Round-by-round mutations of a nanobody against a thioesterase domain-containing protein

Target, a thioesterase domain-containing protein from Paracoccaceae (possibly one domain of a longer protein): MTDFGLPEIQDLKDQVCADWINRLDLKIILAEKTRAKFLWTATAELLRNVHDGEKIVSGQATMAVADTASFMTICGLNGRLRHCVTVDLSTNFMRPLFDGVIELEVTAIAAGRKTVTTRSDFKMQGSDKLAATATGVFMYLD
Starting binder, a 113-residue nanobody: QVQLQESGGGLVQAGGSLRLSCAASGNPKYLDLVGWYRQAPGKEREFVAAIFRSGSAYYADSVKGRFTISRDNAKNTVYLQMNSLKPEDTAVYYCASDNLRYWGQGTQVTVSS

Backbone model:
Amino acid sequence: MTDFGLPEIQDLKDQVCADWINRLDLKIILAEKTRAKFLWTATAELLRNVHDGEKIVSGQATMAVADTASFMTICGLNGRLRHCVTVDLSTNFMRPLFDGVIELEVTAIAAGRKTVTTRSDFKMQGSDKLAATATGVFMYLD
Amino acid sequence: QVQLQESGGGLVQAGGSLRLSCAASGNPKYLDLVGWYRQAPGKEREFVAAIFRSGSAYYADSVKGRFTISRDNAKNTVYLQMNSLKPEDTAVYYCASDNLRYWGQGTQVTVSS
């Protein structure tokens, strides 16, 4: 079996995910045993209007990124493509995210034979304040 | 296919500066995000900095304010300007494509105290 490292994890988006997910411009930059870091470039198409002409990244896009990055992290943990389905994804939006580059860290906080629980933490580049966090539960299909 | 070639490493005294270059060629699909990583003996390879074709840049916390990543898209070259170097920055520095399948050979940076 070929090594399953950062290149293989990044390729999962092209191989498995829906076409619209591939447009989310999500790049893995670090994979450890139970933790991965990503850079997400949020483009103008992902913004929604709020008051006073201000635009922020939609919650739907944020949740889609959390789900996708969790899948990629789970496959990294397993050292191979391992299909799973989302059982639960709960997201707290504490501060707005803006267009530009968003730092995302995903941790597998519990990993069992059938399920994995992840935590996804989002913050804007240059900020040390958490903007959103998601907890996901995923079930393996094999 | 992508090829990456680092240059600019060497020996420098603490507090000094070095500029690394990564000359890139090949499929532009894999060159949108180019990153610098480093590995000290006996340690895991760690992220240093990355830059998108757009010019948006990212830095590990340990190098923020000291290192600057830049790129010249016309030359397909990515640069890492390293200032205020510390002995802890001693490592082999690698550049990598955004699909992380293509890596340069590495260039040694040694910072003496």

Residues are numbered sequentially along each chain, not by an antibody scheme. The starting nanobody was modelled on a patch of the target built from the helix near its N-terminus (L6, P7, D11), the stretch from D25 to I29, and a second area formed by L39, V101, E103 and Q125. The patch mixes greasy side chains with charged ones, and K27 sits close to the acidic D25.

In the starting model, CDR3 supplied two salt bridges, D98 to the target's K27 and R101 to its D11, while L100 packed against L6, P7 and I28. In CDR1, L33 lay on K27, and D32 sat near D25, a residue of like charge. In CDR2, F52 packed on L39 and V101, Y58 packed on L39, E103 and Q125, and the backbone of A57 hydrogen-bonded to Q125. Framework residues Y37 and F47 both packed on I29.

Structures and outcomes alike were computed from modelled interfaces; nothing here was measured at the bench. Each round was compared with the working design, meaning the best one so far.

1. Round 1 replaced the CDR3 aspartate D98 with methionine, D98M. Here the mutation was predicted to lower binding by a wide margin, and the working design stayed as it was. D98 had formed a salt bridge with the target's K27. Methionine has no charge to offer that lysine, which probably contributed to the loss, although the variant could not be placed reliably enough to read its new contacts.

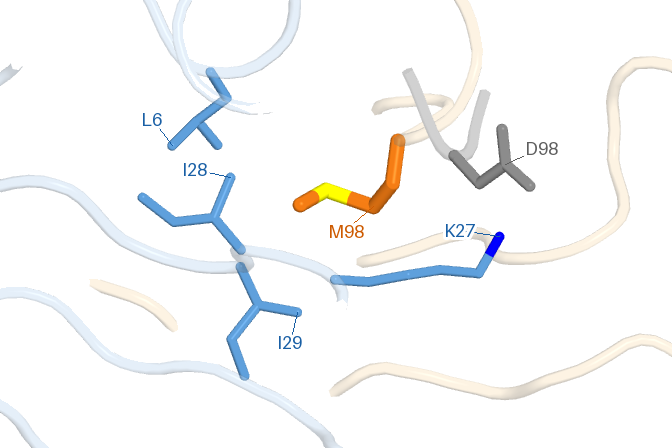
Close-up of D98M near the target's L6, K27, I28 and I29, with the old side chain in gray, the new one in orange and the target's residues in blue. Throughout, dashed lines are the polar contacts of just the one model drawn; the text follows the consensus of the predictions, so the two can differ.

2. Round 2 tried glutamine at the same CDR3 position, D98Q. After this mutation the binder was expected to show a loss in affinity relative to the working design, which was kept. Glutamine is polar and can hydrogen-bond, but it is neutral, so it could not replace the salt bridge to K27. That is a plausible reason for the result, though again the modelled position of the variant was too uncertain to show what glutamine did instead.

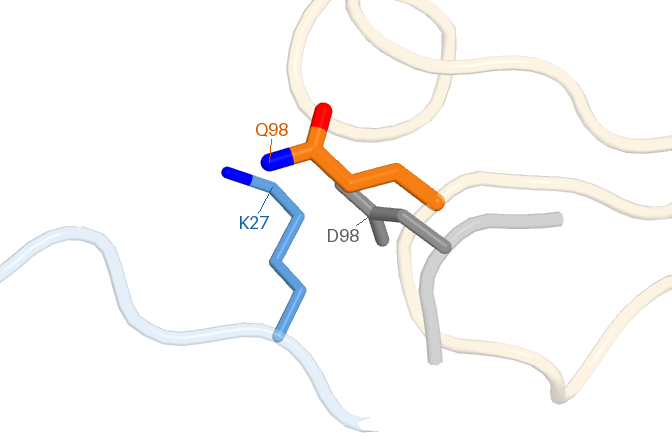
Close-up of D98Q beside the target's K27.

3. Round 3 moved to CDR1 and changed D32 to isoleucine, D32I. Set against the working design, the mutant was computed to underperform it badly, and it was dropped. This is not what the contacts would suggest: D32 sat near the target's D25, and removing one of two like charges might have been thought harmless. No dependable model of the variant came out, so the contacts leave the loss unexplained.

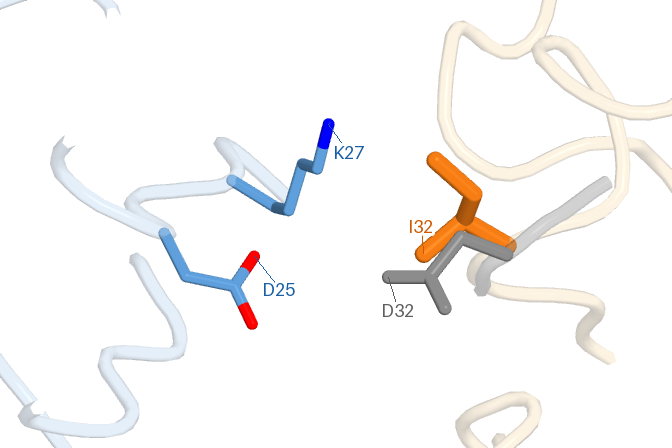
Close-up of D32I near the target's D25 and K27.

4. Round 4 exchanged one basic residue for another in CDR3, R101K. With this mutation, affinity for the target would probably increase, according to the prediction, and R101K was carried forward. The contacts do not say why. R101 had formed a salt bridge with the target's D11, whereas K101 made only slight contact with P7. Elsewhere, Y37 lost its hydrogen bond to the backbone of I29, L100 no longer packed on I28, and D98 now packed on K27 without the salt bridge. The positive charge at 101 was kept, but the listed interactions became fewer.

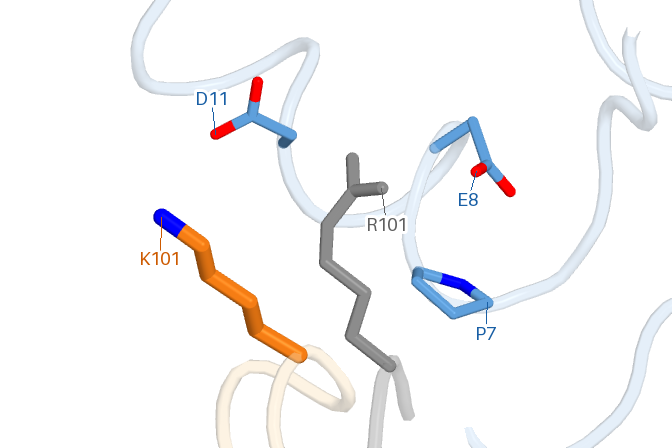
Close-up of R101K near the target's P7, E8 and D11.

5. Round 5 combined three mutations: P28K in CDR1, F52L in CDR2 and D98N in CDR3. Here the set was predicted to lower binding sharply, and the working design was retained. P28 had no lasting contact with the target, F52 packed on L39 and V101, and D98 packed on K27. Leucine is smaller than phenylalanine and has no ring, and asparagine lacks aspartate's charge, so either could have weakened the fit. The variant had no trustworthy placement, and the three effects cannot be separated.

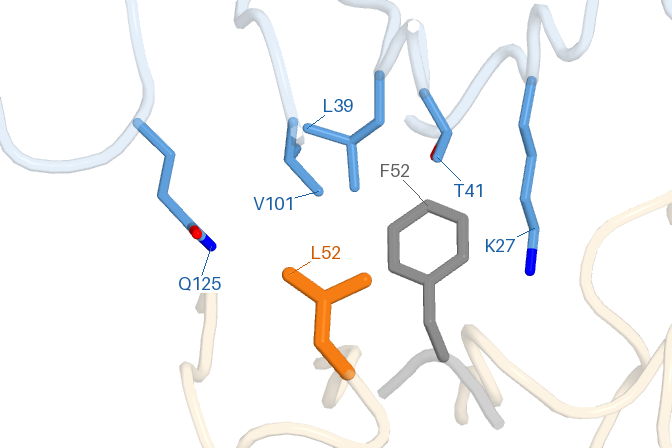
Close-up of F52L near the target's K27, L39, T41, V101 and Q125.

6. Round 6 returned to CDR1 with a small polar residue, D32S. After this mutation the binder was expected to show a large loss in affinity relative to the working design, so D32 stayed. In the working design D32 made only slight contact with the target's K27. Serine gives up the negative charge, as isoleucine had, but so light a contact hardly accounts for so large a drop, and the variant's own position was unclear.

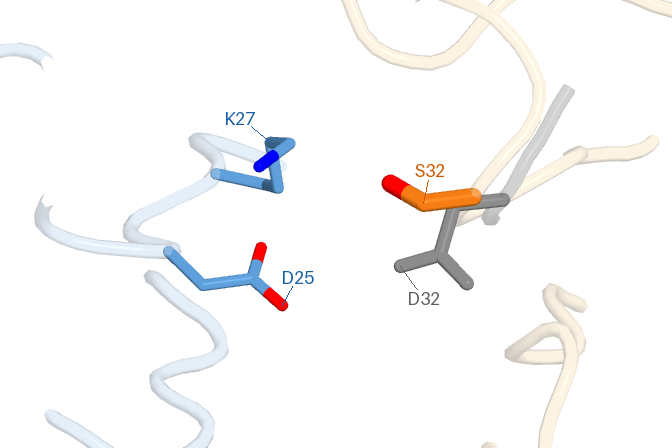
Close-up of D32S near the target's D25 and K27.

7. Round 7 put a large aromatic residue in CDR2, S56Y. Set against the working design, the mutant was computed to match it, so the working design did not change. S56 had no steady contact with the target; Y56 packed on G100 and V101, and the neighbouring Y58 gained packing and a hydrogen bond to the target's K37. The tyrosine evidently had room, but the added contacts brought no clear predicted gain.

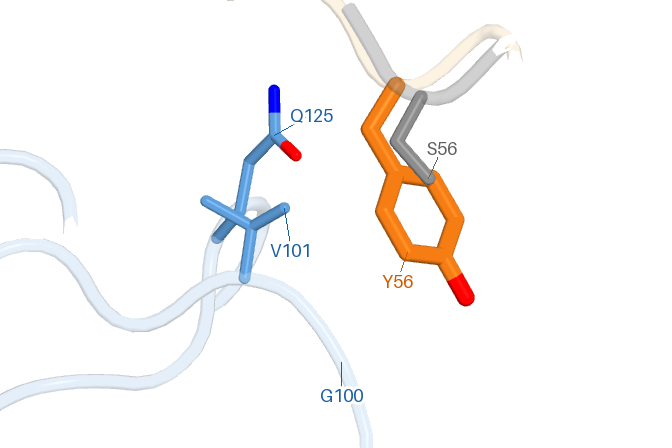
Close-up of S56Y near the target's G100, V101 and Q125.

8. Round 8 repeated D98M in CDR3, this time with K101 in place. With this mutation, affinity for the target would probably decrease, and by a large amount; D98 was kept. In this background D98 packed on K27 without a modelled salt bridge, yet methionine was still unfavorable. The loss of negative charge beside a lysine remains a reasonable suspect, but no settled pose was available to test the idea.

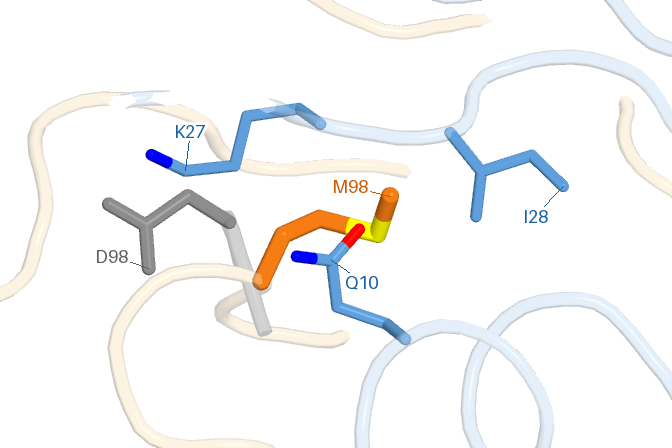
Close-up of D98M near the target's Q10, K27 and I28.

9. Round 9 changed three CDR2 residues together: F52W, S56Y and A57E. Here the set was predicted to raise binding, and all three mutations were carried forward. W52 kept the packing on L39 and V101 and added T41. Y56 packed on T41, G100 and V101 and hydrogen-bonded to D99, while Y58 gained a hydrogen bond to E103. E57 held the same backbone hydrogen bond to Q125 that A57 had made, so its side chain has no evident role. The wider aromatic surface probably helped, but the share of each mutation is unknown; S56Y alone had come out level in an earlier background.

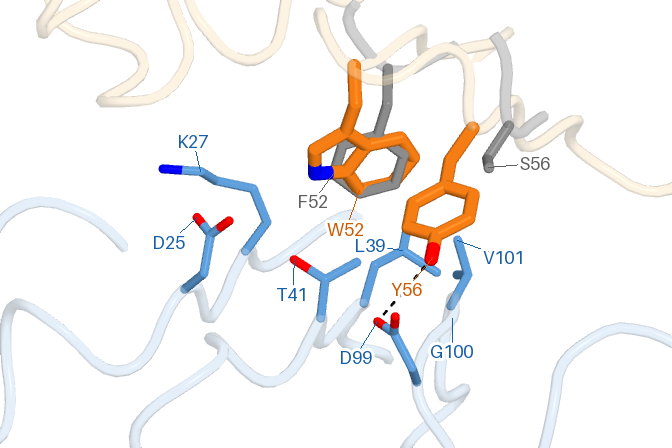
Close-up of F52W and S56Y near the target's D25, K27, L39, T41, D99, G100 and V101.

10. Round 10 tested an aromatic residue in CDR1, D32F. After this mutation the binder was expected to show a large loss in affinity relative to the working design, and D32 was retained. D32 was again close to the like-charged D25 of the target, so its visible contact looked unhelpful if anything. Phenylalanine is much bulkier and may not have been accommodated, but without a firm model of the variant that is only a guess.

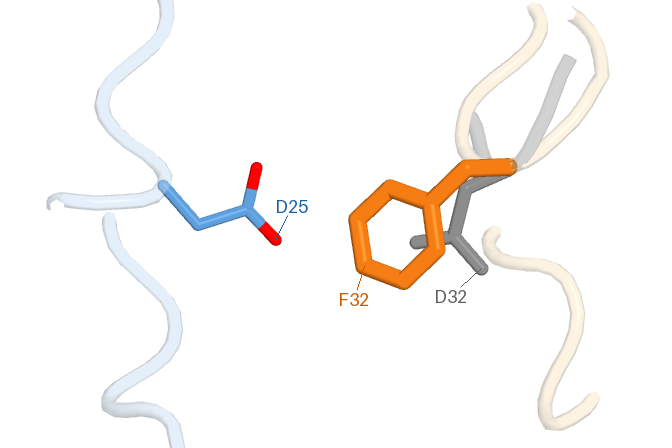
Close-up of D32F near the target's D25, with the variant laid onto the earlier design's pose.

11. Round 11 spread three mutations over two loops: L33W in CDR1, with D98W and L100Q in CDR3. Set against the working design, the triple mutant was computed to fall far short, and none of it was kept. L33 and D98 had both packed on the target's K27, and L100 had packed on L6, P7 and Q10. Placing a polar glutamine where leucine met L6 and P7 is one likely cost. The changes came together, though, and the variant's placement was not reliable.

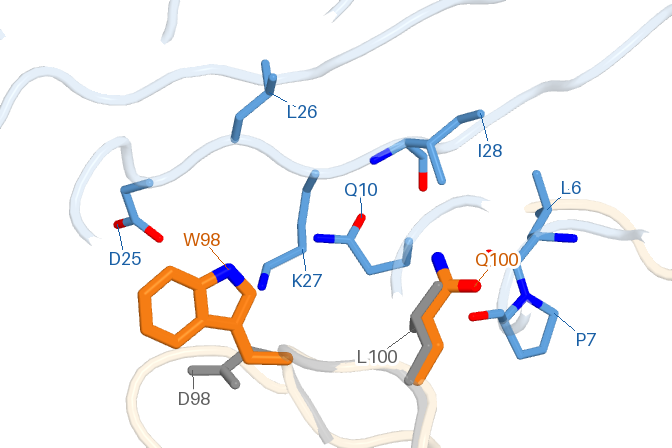
Close-up of L100Q and D98W near the target's L6, P7, Q10, D25, L26, K27 and I28, with the variant laid onto the earlier design's pose.

12. Round 12 changed a single CDR1 residue from greasy to acidic, L33D. With this mutation, affinity for the target would probably increase, and L33D joined the working design. L33 had only packed on K27; D33 formed a salt bridge with it, a likely source of the gain, even though D33 also sat near the like-charged D25. Around it, Y37 hydrogen-bonded to the backbone of I28, F47 packed on L39, and W52 hydrogen-bonded to D25. In exchange, Y56 lost its packing on T41 and L100 its packing on P7.

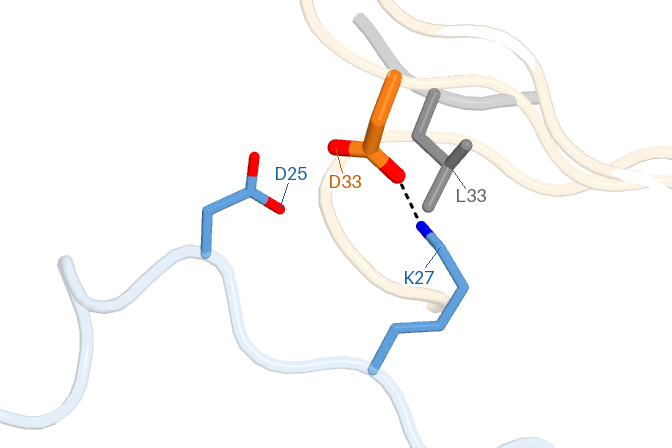
Close-up of L33D near the target's D25 and K27.

13. Round 13 trimmed a CDR3 side chain slightly, L100V. Here the mutation was predicted to lower binding severely, and L100 stayed. L100 had packed on L6, Q10 and K27, while V100 kept no steady contact with the target. N99 next door lost its backbone hydrogen bond to Q10 and both its hydrogen bond to and packing on D25. New hydrogen bonds from the backbone of D33 to K27 and from W52 to T41 did not compensate. Valine is shorter than leucine, which probably left it unable to reach the surface.

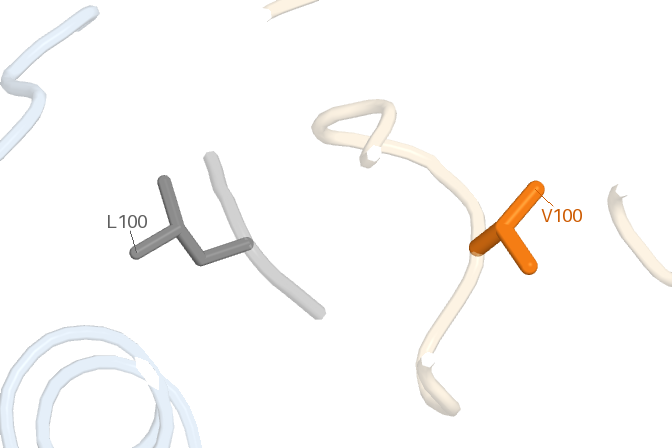
Close-up of L100V, with the old binder laid onto the new pose and no target residue close enough to be drawn.

14. Round 14 replaced a CDR2 tyrosine with asparagine, Y58N. After this mutation the binder was expected to show a large loss in affinity relative to the working design, and Y58 was kept. Y58 had packed on L39, E103 and Q125 and hydrogen-bonded to E103. Asparagine is polar but much smaller and has no aromatic ring, so much of that packing was probably lost. The variant's pose was too doubtful to confirm it.

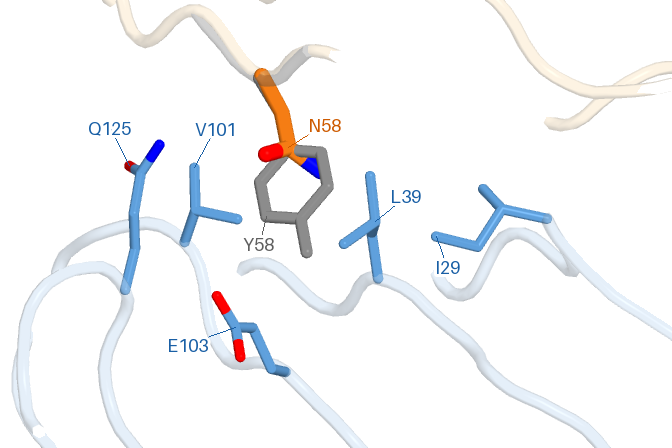
Close-up of Y58N near the target's I29, L39, V101, E103 and Q125, with the variant laid onto the earlier design's pose.

15. Round 15 enlarged a CDR3 residue, N99Y. Set against the working design, the mutant was computed to underperform it, and N99 remained. N99 had made a backbone hydrogen bond to Q10, hydrogen bonds to D25 and K27, and packing on D25. Y99 packed on all three and still hydrogen-bonded to D25, but the bonds to Q10 and K27 were gone. More packing surface apparently did not make up for the lost polar contacts.

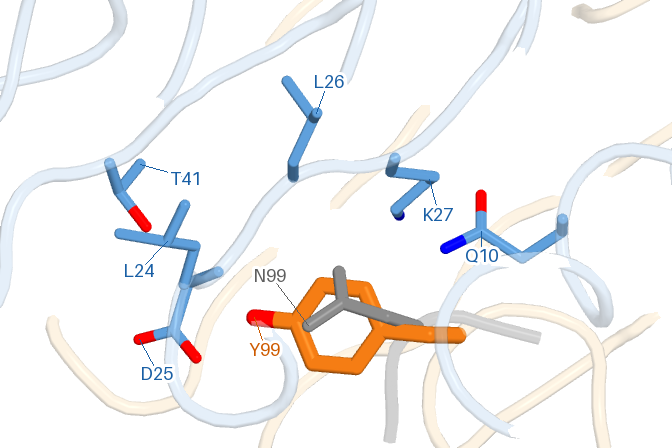
Close-up of N99Y near the target's Q10, L24, D25, L26, K27 and T41.

16. Round 16 altered all three CDRs at once: D33W, W52H and N99F. With this set, affinity for the target would probably decrease greatly, and the working design stood. The binder shifted on the target. W33 packed widely, on D25, K27, L39, T41 and V101, but the salt bridge to K27 disappeared. H52 kept its hydrogen bond to D25 and lost the packing on L39 and V101. F99 lost every contact N99 had made and packed on D14 and N22 instead. Losing charged and polar pairings probably outweighed the new packing, though no single mutation can be blamed.

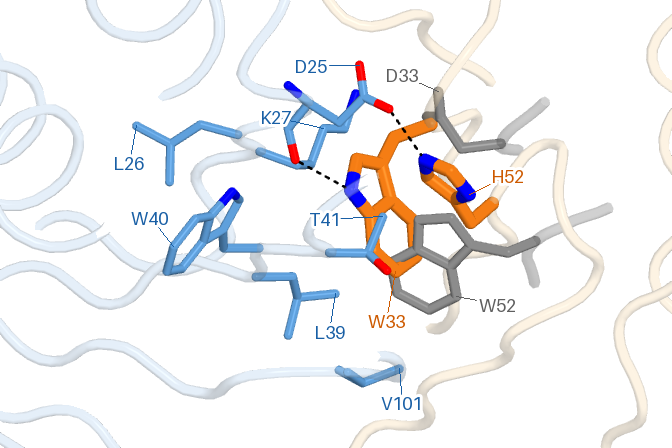
Close-up of D33W and W52H near the target's D25, L26, K27, L39, W40, T41 and V101.

17. Round 17 made three milder-looking mutations: D33S in CDR1, with W52Y and Y58F in CDR2. Here the set was predicted to lower binding by a wide margin, and it was discarded. D33 had the salt bridge to K27, W52 packed on L39, T41 and V101 and hydrogen-bonded to D25, and Y58 hydrogen-bonded to E103. Serine cannot supply the charge and phenylalanine has no hydroxyl, so polar contacts were probably lost. With no dependable pose, the contributions stay mixed.

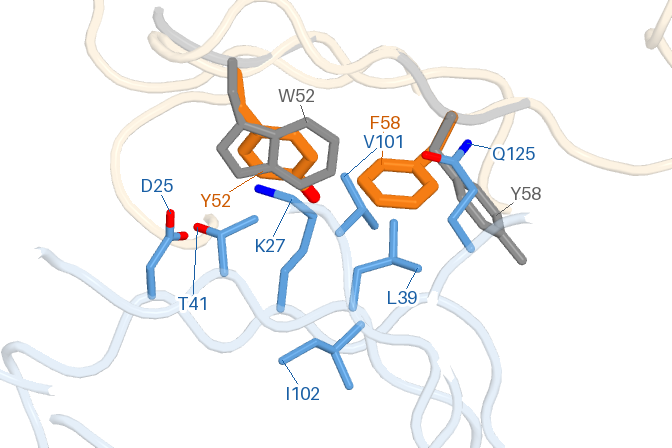
Close-up of W52Y and Y58F near the target's D25, K27, L39, T41, V101, I102 and Q125, with the variant laid onto the earlier design's pose.

18. Round 18 joined D33S in CDR1 to A50L and Y56W in CDR2. After these mutations the binder was expected to show a large loss in affinity relative to the working design, which again stayed. D33 held the salt bridge to K27, A50 only grazed that same lysine, and Y56 packed on G100 and V101. Removing the charge at 33 is a likely part of the cost, but the bulkier side chains at 50 and 56 came with it, and the variant's placement was uncertain.

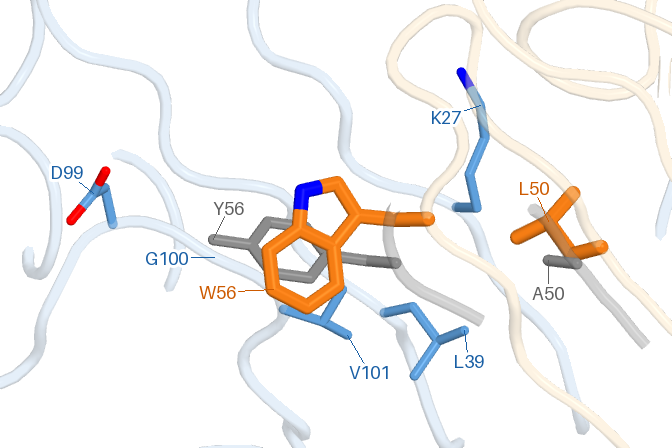
Close-up of Y56W and A50L near the target's K27, L39, D99, G100 and V101.

The best design overall was the one reached in round 12. It carries R101K, F52W, S56Y, A57E and L33D, and its predicted affinity is far better than that of the starting nanobody.

Final binder: QVQLQESGGGLVQAGGSLRLSCAASGNPKYLDDVGWYRQAPGKEREFVAAIWRSGYEYYADSVKGRFTISRDNAKNTVYLQMNSLKPEDTAVYYCASDNLKYWGQGTQVTVSS

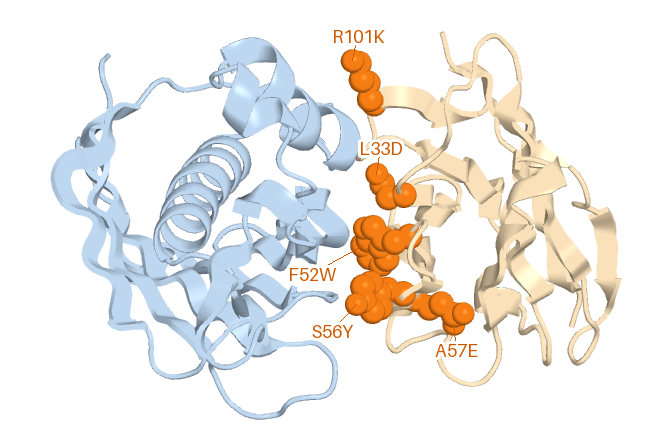
The whole final complex, with the target in pale blue, the binder in pale orange, and the side chains that differ from the start as orange spheres.

The predictions favor a binder that meets K27 with negative charge and surrounds it with well-fitted packing. At position 33, aspartate is the best choice seen: it improved on leucine by itself, and every set that replaced it with serine or tryptophan did much worse. Position 98 should also stay aspartate, since methionine and glutamine each lost alone, even though its salt bridge to K27 was absent from the later working designs. D32 should be left alone too. Isoleucine, serine and phenylalanine all lost heavily there, for reasons its contacts do not reveal.

In CDR2, the area around L39, T41 and V101 appears to want a broad aromatic side chain at position 52. Tryptophan came in with a winning set, and leucine, histidine and tyrosine appeared only in losing ones, so the case is suggestive but not isolated. Position 58 wants tyrosine, which combines packing with a hydrogen bond to E103; asparagine alone was much worse. Tyrosine at 56 is well tolerated but was neutral by itself, and the value of glutamate at 57 is unproven.

In CDR3, L100 needs its full length and greasy character, as even valine was too little. N99 is best left small and polar, because tyrosine gave up hydrogen bonds. Lysine is preferred to arginine at 101, without a clear structural reason.

What to avoid, then, is removing the acidic residues at 32, 33 and 98, shortening L100, or trading the polar contacts around D25 and K27 for sheer bulk. Y37 and F47 also touch the target, but neither was varied, so their importance remains untested.